Side-chain replacements in a minibinder against TusD

Target, the sulfurtransferase complex subunit TusD from Buchnera aphidicola: MIYTIIIKGSSCGTENSLSALFFSRALICKNKHKIKSIFFVSDGVLNANKFISPEINEYNLKKKWSIFSLTNKVKLNVCFSAALRRGIIGIKETCNIKILEGNLDIFFKISSLEKLSRHIKISDRVIQF

Starting binder, 72 residues: MSERARRALRLARSFQRLTQYPDKVKILGARQKGGSLIATLEVNGKRRVIILDANNPPSDKELKEEVERVEN

Co-folded model of the target and the binder:
């Protein structure tokens, strides 16, 4: 089964992103299913902020997502418009707003909703966290 | 592990158990709402909705009964 995972929950204040991480790990662990993409939309784009500092005894979700992506070769896609609206700035955007450094973590990539639509079409299951 | 993380793990495990059912059980989609995952299934050509609650996760028996329930 091919999955597209959509994440709307922020990295803090909710459990949505953490649920998605645990499910994604479990899904790939059996080597029976494939994740086409993980797509952060709405408040979920806040997961990609490289300056997030977790509380003591809380998971560093950004780090855990980055490790997951590297280990399993799964892209971490971030909705462009949602990111811009919430102040998540990639390298390309730094030139447009004249700042020296963006806050998008290196393992997350700015993507479009059109790309999300393509990934949904080829997936057997679409799960929204 | 925090309570938020424990709830997240319980929810993920409950949904993983649901994904292990045979080909007769199709998962059409799922969405998380708060501490619950709302899964839409197709079982024997009929659409069904199952709610997985992180605060009160179903047992294996309860999940099997819900998946295999016959509507009359």
């Amino acid at each position: 089964m091919i999955y597209t995972i959509i994440i709307k929950g922020s990295s803090c204040g909710t459990e949505n992103s953490l649920s998605a991480l645990f499910f994604s790990r479990a899904l790939i662990c059996k080597n029976k299913h494939k994740i086409k993409s993980i797509f952060f939309v709405s408040d979920g784009v806040l997961n990609a902020n490289k300056f997030i500092s977790p509380e003591i005894n809380e998971y560093n979700l950004k780090k855990k997502w980055s490790i997951f992506s590297l280990t399993n070769k799964v892209k971490l896609n971030v909705c462009f418009s949602a990111a811009l609206r919430r102040g998540i700035i990639g390298i390309k955007e730094t030139c447009n707003i004249k700042i020296l450094e963006g806050n998008l973590d290196i393992f997350f990539k700015i993507s479009s909703l059109e790309k999300l639509s393509r990934h949904i079409k080829i997936s057997d299951r679409v799960i929204q966290f | 592990m925090s309570e938020r993380a424990r709830r997240a793990l319980r929810l993920a495990r409950s949904f993983q158990r649901l994904t292990q059912y045979p080909d007769k059980v199709k998962i059409l989609g799922a969405r998380q709402k708060g501490g619950s995952l709302i899964a839409t299934l197709e079982v024997n050509g009929k659409r069904r909705v199952i709610i997985l609650d992180a605060n009160n996760p179903p047992s294996d028996k309860e999940l099997k009964e819900e998946v295999e329930r016959v509507e009359n």

The site combined a helical surface of TusD, including Leu18, Phe22 and Phe23, with a strand running from Arg125 to Phe129. The binder laid its first helix on that surface and paired its first strand with the target's through backbone hydrogen bonds. All structures and binding effects here were predicted from computer models, not measured. Each variant was built on, and compared with, the best design so far, called the template.

1. F15L came out ahead in the prediction. In the binder's first helix, Phe15 had packed against target Phe23 and Ile127, whereas leucine kept only Phe23. Losing a contact does not explain a gain, though the smaller hydrophobic side chain may have fitted more easily. This variant became the template.

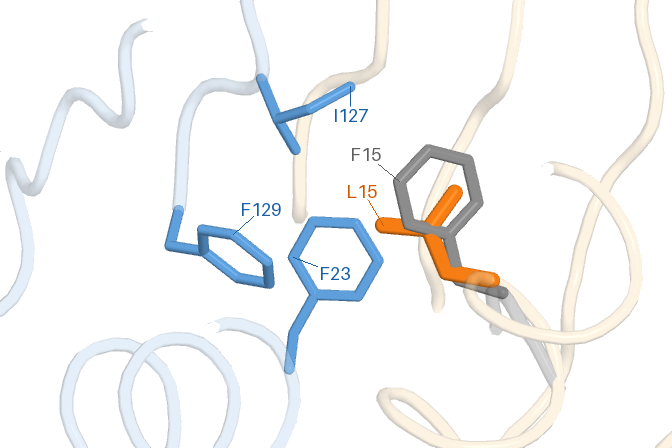
F15L beside target Phe23, Ile127 and Phe129, with the old side chain gray, the new one orange and target residues blue. Throughout, dashed lines are the polar contacts of just the one model drawn; a bond that most other predictions lack is treated as absent in the text.

2. R7A + T19M + A30Q ranked far lower, and the model could not place the binder reliably. In the template, Arg7 formed a salt bridge with target Glu15, Thr19 touched target Phe23, and Ala30 hydrogen-bonded to the backbone of target Gln128. Lost charge pairing or crowding between the strands could have been responsible.

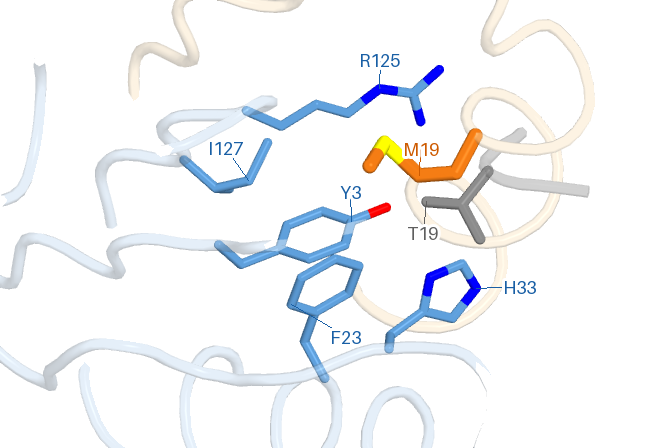
T19M near target Tyr3, Phe23, His33, Arg125 and Ile127.

3. A5Y + L9M + L11Y was disfavored by the calculation. Binder Tyr5 reached target Leu18 and Phe22 as well as Tyr59, Met9 stayed on target Phe22, and Tyr11 leaned on target Glu15. However, binder Arg4 lost its salt bridge to target Glu58, and Ala30 left target Ile127. Despite new hydrogen bonds nearby, the added bulk perhaps disturbed more than it contributed.

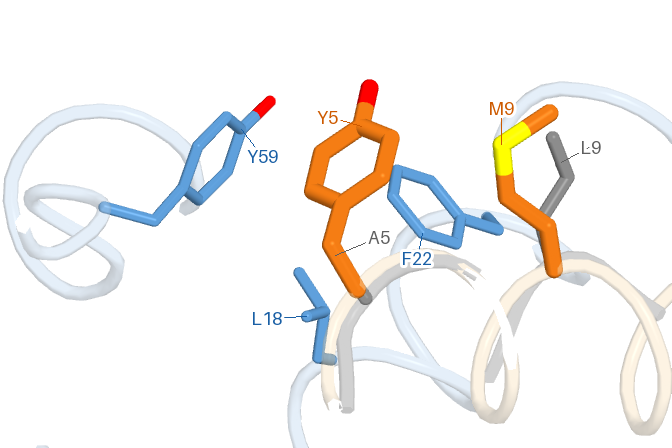
A5Y and L9M with target Leu18, Phe22 and Tyr59.

4. A30Y + G34H was computed to be strongly unfavorable, and no dependable binding geometry emerged. Binder Ala30 had sat against target Ile127 where the strands paired, while Gly34, in a loop, only grazed target Glu15 and Asn16. Either position may have lacked room for a ring.

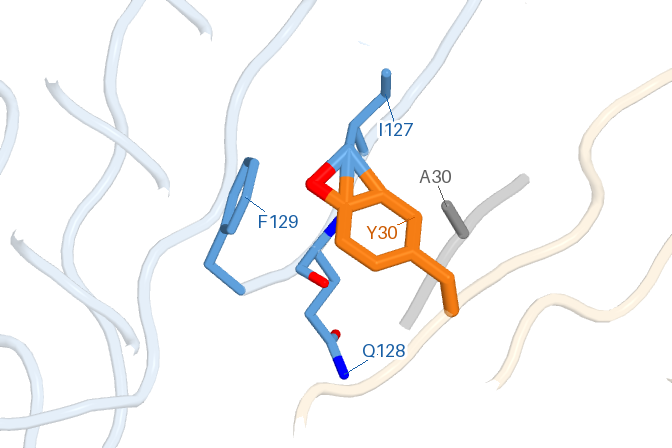
A30Y beside target Ile127, Gln128 and Phe129.

5. T19V left predicted binding about the same and was not kept. Valine resembles threonine in shape, with a methyl in place of the hydroxyl, and it still rested on target Phe23. Its backbone gained a hydrogen bond to target Arg125, while binder Ala5 lost contact with target Tyr59.

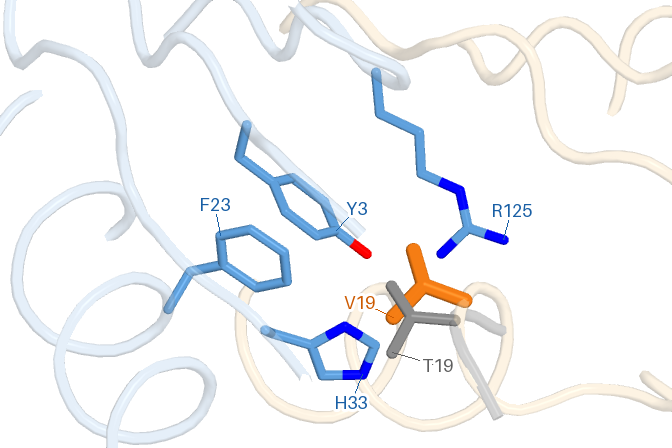
T19V with target Tyr3, Phe23, His33 and Arg125.

6. M1I ranked level with the template, which stayed in place. Both side chains merely brushed target Tyr59 from the binder's N-terminus, so there was probably little to gain or lose.

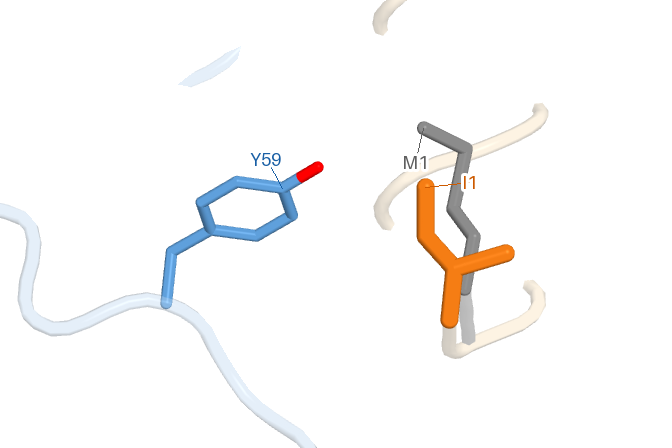
M1I near target Tyr59.

7. Q16E made no clear difference to the calculation and was not adopted. The glutamate kept the contact with target Ala26 and added a salt bridge to target Lys30. Surface charge pairs often barely repay the cost of shedding water, which might explain the tie.

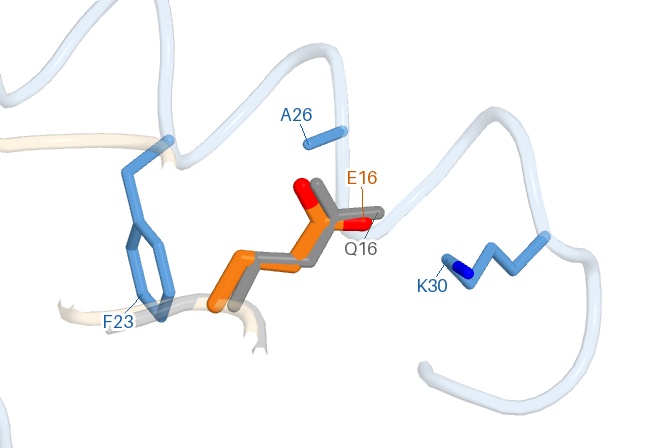
Q16E with target Phe23, Ala26 and Lys30.

8. L15P + T19V + Q32N came out far behind in the prediction, with the binder's placement uncertain. T19V alone had been harmless, so suspicion fell on the others. Proline lacks an amide hydrogen and could have distorted the helix over target Phe23. Shortening binder Gln32 could have disturbed its packing on target Asn16 and Phe129.

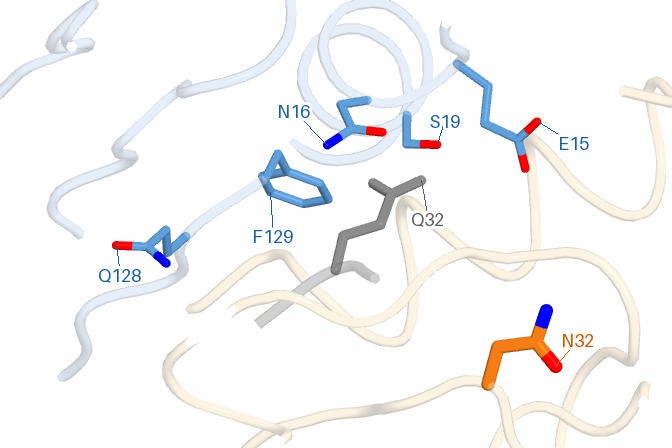
Q32N, with the variant overlaid on the earlier design's pose, near target Asn16, Gln128 and Phe129.

9. A8G was computed to be roughly neutral, and alanine stayed. Removing the methyl group ended packing on target Leu18, Ser19 and Phe22. New contacts may have compensated: the glycine backbone hydrogen-bonded to target Ser19, binder Ala12 touched that serine, and binder Ser2 bonded to target Glu58.

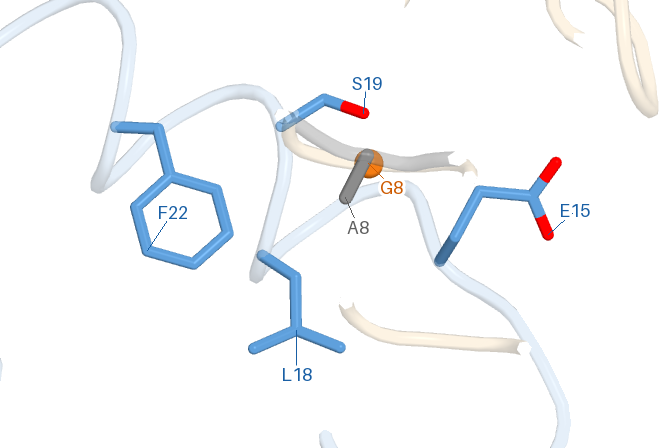
A8G facing target Glu15, Leu18, Ser19 and Phe22.

10. With R7H + A8D + Q32K, predicted binding was much weaker and no trustworthy complex formed. The replacements removed the arginine paired with target Glu15, put a carboxylate where alanine had faced hydrophobic target Leu18 and Phe22, and brought a charge toward target Phe129. Any of these could have been costly.

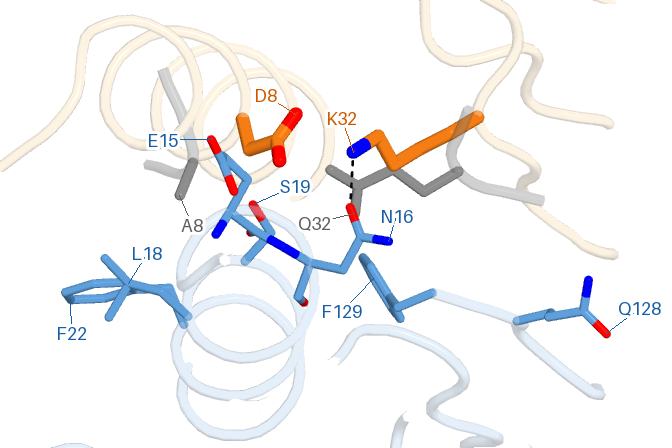
Q32K and A8D near target Asn16, Leu18, Phe22 and Phe129.

11. A5L + Q16E + A39V was favored by the calculation and became the template. Binder Leu5 spanned target Leu18, Phe22 and Tyr59, where alanine had reached only the tyrosine. Binder Glu16 lay on target Phe23 and Ala26, Val39 in the second strand made no lasting target contact, and Arg4 lost its salt bridge to target Glu58. Since Q16E alone had been neutral, Leu5's hydrophobic packing was a plausible but unproven source of the gain. Tyrosine had reached the same residues in variant 3, so coverage alone was no guarantee.

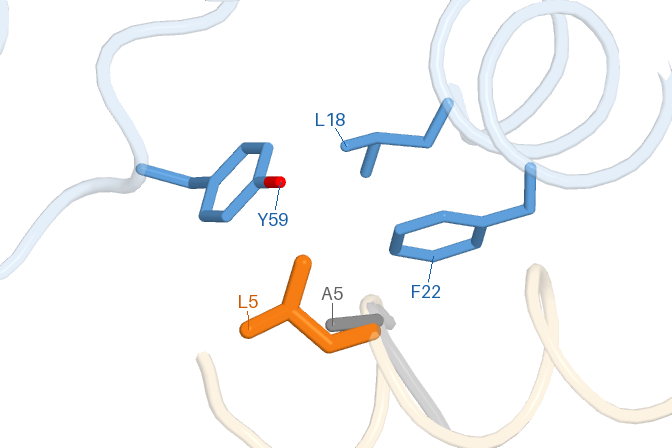
A5L with target Leu18, Phe22 and Tyr59.

12. T19V + P22L ranked far higher, and both were carried forward. The binder shifted, with Val19 now meeting target Ala26 and Lys30 as well as Phe23. Binder Pro22 had made no stable contact, whereas leucine lightly touched target Tyr3, Phe23, Leu27 and His33. Binder Arg4 took over the salt bridge to target Glu15 from Arg7, and Leu9 replaced Leu5 on target Leu18. T19V had been neutral on an earlier template, suggesting that P22L or the combination mattered, perhaps because removing proline let the helix settle differently.

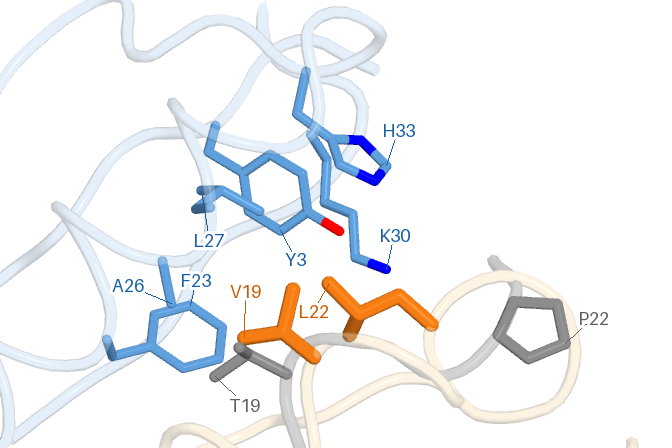
T19V and P22L, with the old binder overlaid on the new pose, near target Tyr3, Phe23, Ala26, Leu27, Lys30 and His33.

13. R4P + L37F was strongly disfavored by the calculation. Binder Phe37, in the second strand, made firmer contact with target Ser19, but the salt bridge to target Glu15 disappeared and binder Glu16 left target Phe22. Proline may also have unsettled the start of the helix.

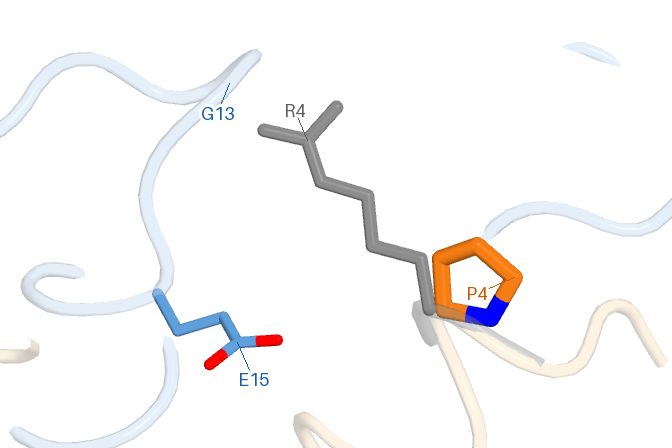
R4P beside target Gly13 and Glu15.

14. V25S + Q32N fell far behind in the prediction. Binder Asn32 retained contacts with target Glu15 and Asn16 but lost glutamine's hydrogen bond to target Ser19, plausibly because it was one carbon shorter. Binder Ser25, in a loop, only skimmed target Arg125, and Glu16 again left target Phe22. Losing valine could also have affected the binder's own packing.

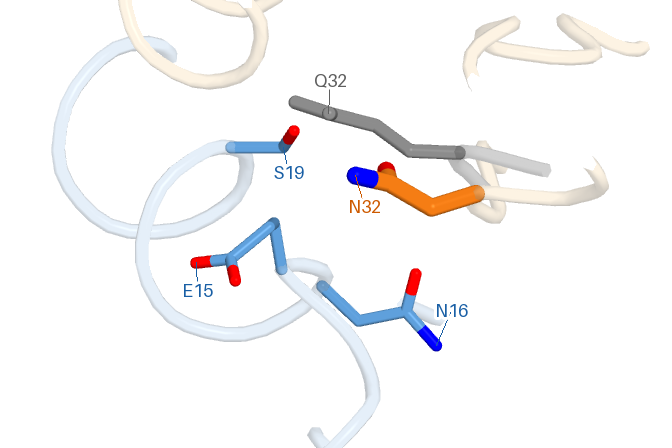
Q32N with target Glu15, Asn16 and Ser19.

15. V19F + Q32M ranked much lower, without a reliable docked structure. Phenylalanine may have been too large for valine's place among target Phe23, Ala26 and Lys30, and methionine lacked the amide that had bonded to target Ser19.

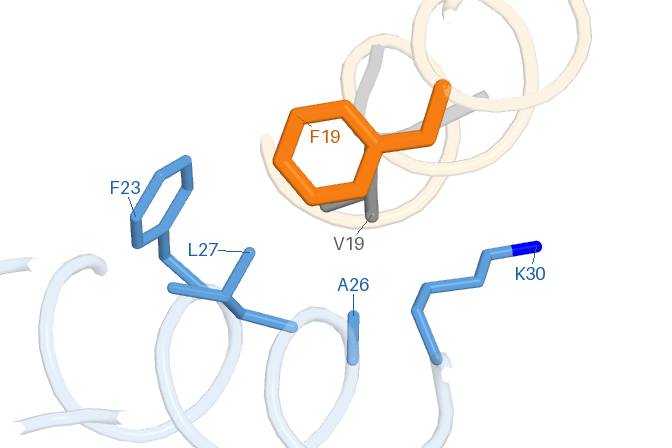
V19F near target Phe23, Ala26, Leu27 and Lys30.

16. For L22F + Q32M, predicted binding was far weaker, and the binder's position was unresolved. Q32M was shared with the previous variant, pointing toward the loss of glutamine, although a larger ring near target Tyr3 and Leu27 could also have hurt.

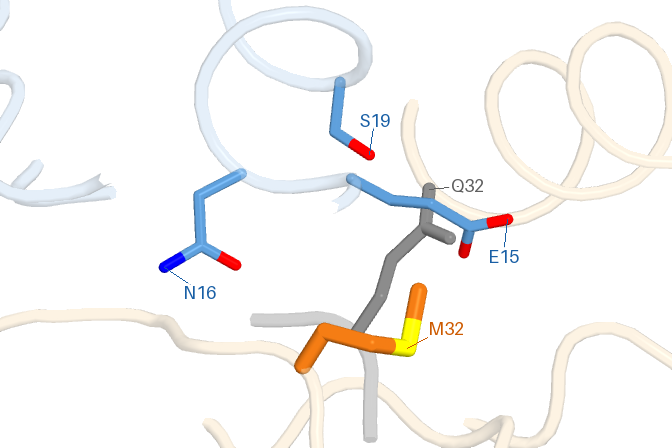
Q32M beside target Glu15, Asn16 and Ser19.

17. M1Y + R13L + E16Y was computed to be highly unfavorable. Binder Tyr1 packed along target Asn57 to Tyr59, and Tyr16 covered target Phe23, Ala26, Leu27 and Lys30. Yet the binder moved, its positions 13 and 16 both left target Phe22, and Leu9 left target Leu18. The new aromatic contacts apparently did not make up for the displaced helix.

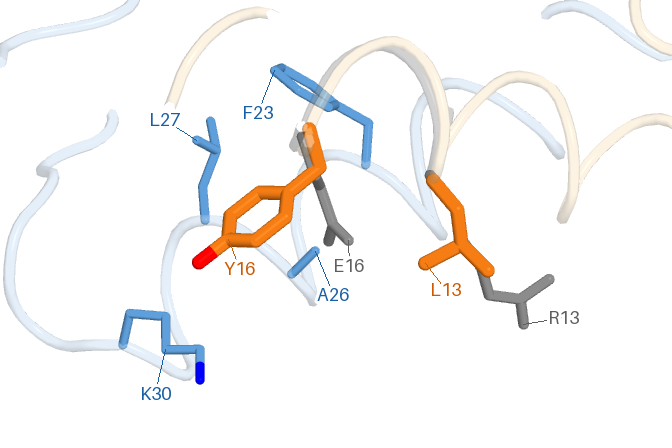
E16Y and R13L, with the old binder overlaid on the new pose, near target Phe23, Ala26, Leu27 and Lys30.

18. A12L + Q32Y ranked far below the template and gave no convincing complex. Binder Ala12 had nestled against target Leu18 and Phe22, perhaps leaving no space for leucine. Tyrosine may likewise have fitted poorly into glutamine's polar surroundings.

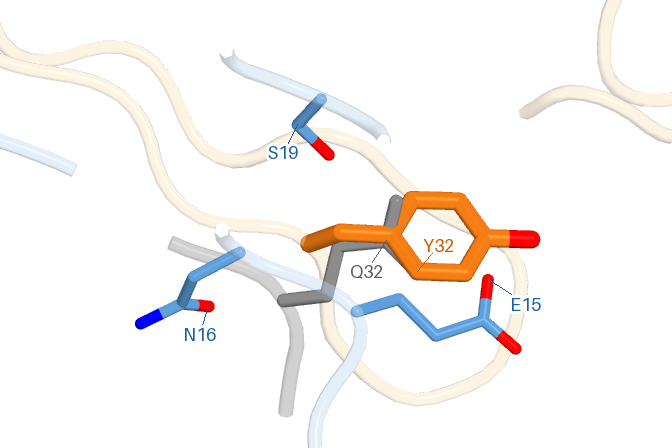
Q32Y near target Glu15, Asn16 and Ser19.

19. L15Q + K26T was heavily disfavored by the calculation, and the binding arrangement was uncertain. Removing binder Lys26 should have eased repulsion from target Arg125, though the two had also packed together. Binder Leu15 had lain against target Ser19, Phe23 and Phe129, so a polar amide in that largely aromatic patch seemed the likelier problem.

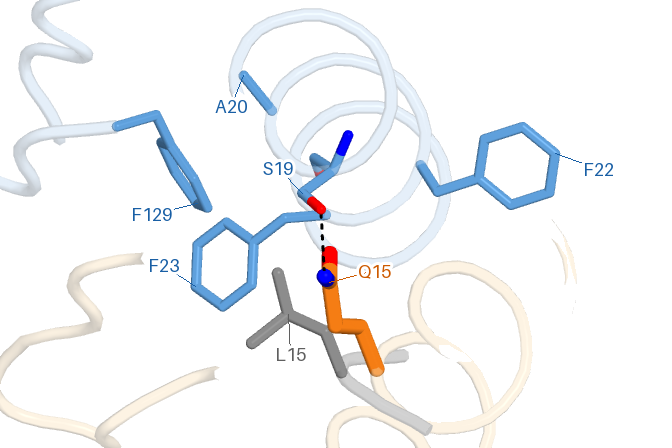
L15Q among target Ser19, Phe22, Phe23 and Phe129.

The best design was variant 12, which carried A5L + F15L + Q16E + T19V + P22L + A39V and came out far ahead of the start in the prediction, with a confidently modelled interface.

Final sequence: MSERLRRALRLARSLERLVQYLDKVKILGARQKGGSLIVTLEVNGKRRVIILDANNPPSDKELKEEVERVEN

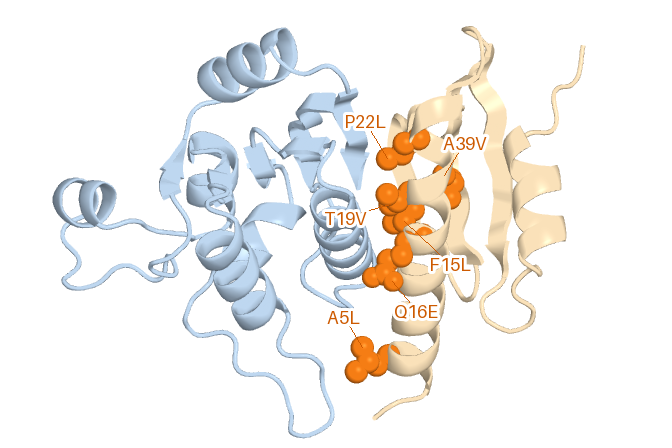
The whole final complex, with the target pale blue, the binder pale orange and side chains that differ from the start as orange spheres.

Against TusD, the predictions favored a binder helix with small and medium hydrophobic side chains: Leu5 on target Tyr59, Leu9 and Ala12 on target Leu18 and Phe22, and Leu15 and Val19 around target Phe23, with leucine in place of proline at binder position 22. Charges flanked this face, binder Arg4 pairing with target Glu15 and binder Asp23 with target Lys32. In the binder's strand, Ile27 packed on target Phe23 and Ile127, Leu28 and Ala30 bonded to the backbone of target Gln128, and Gln32 reached target Ser19.

The predictions also favored keeping that glutamine, since every variant lacking it ranked far lower, although it was never replaced alone. With the same caution about combined replacements, they argued against proline in the helix, a polar side chain at binder position 15, and added bulk at positions 12, 19 and 30. Extra salt bridges or aromatic contacts did not by themselves ensure stronger predicted binding.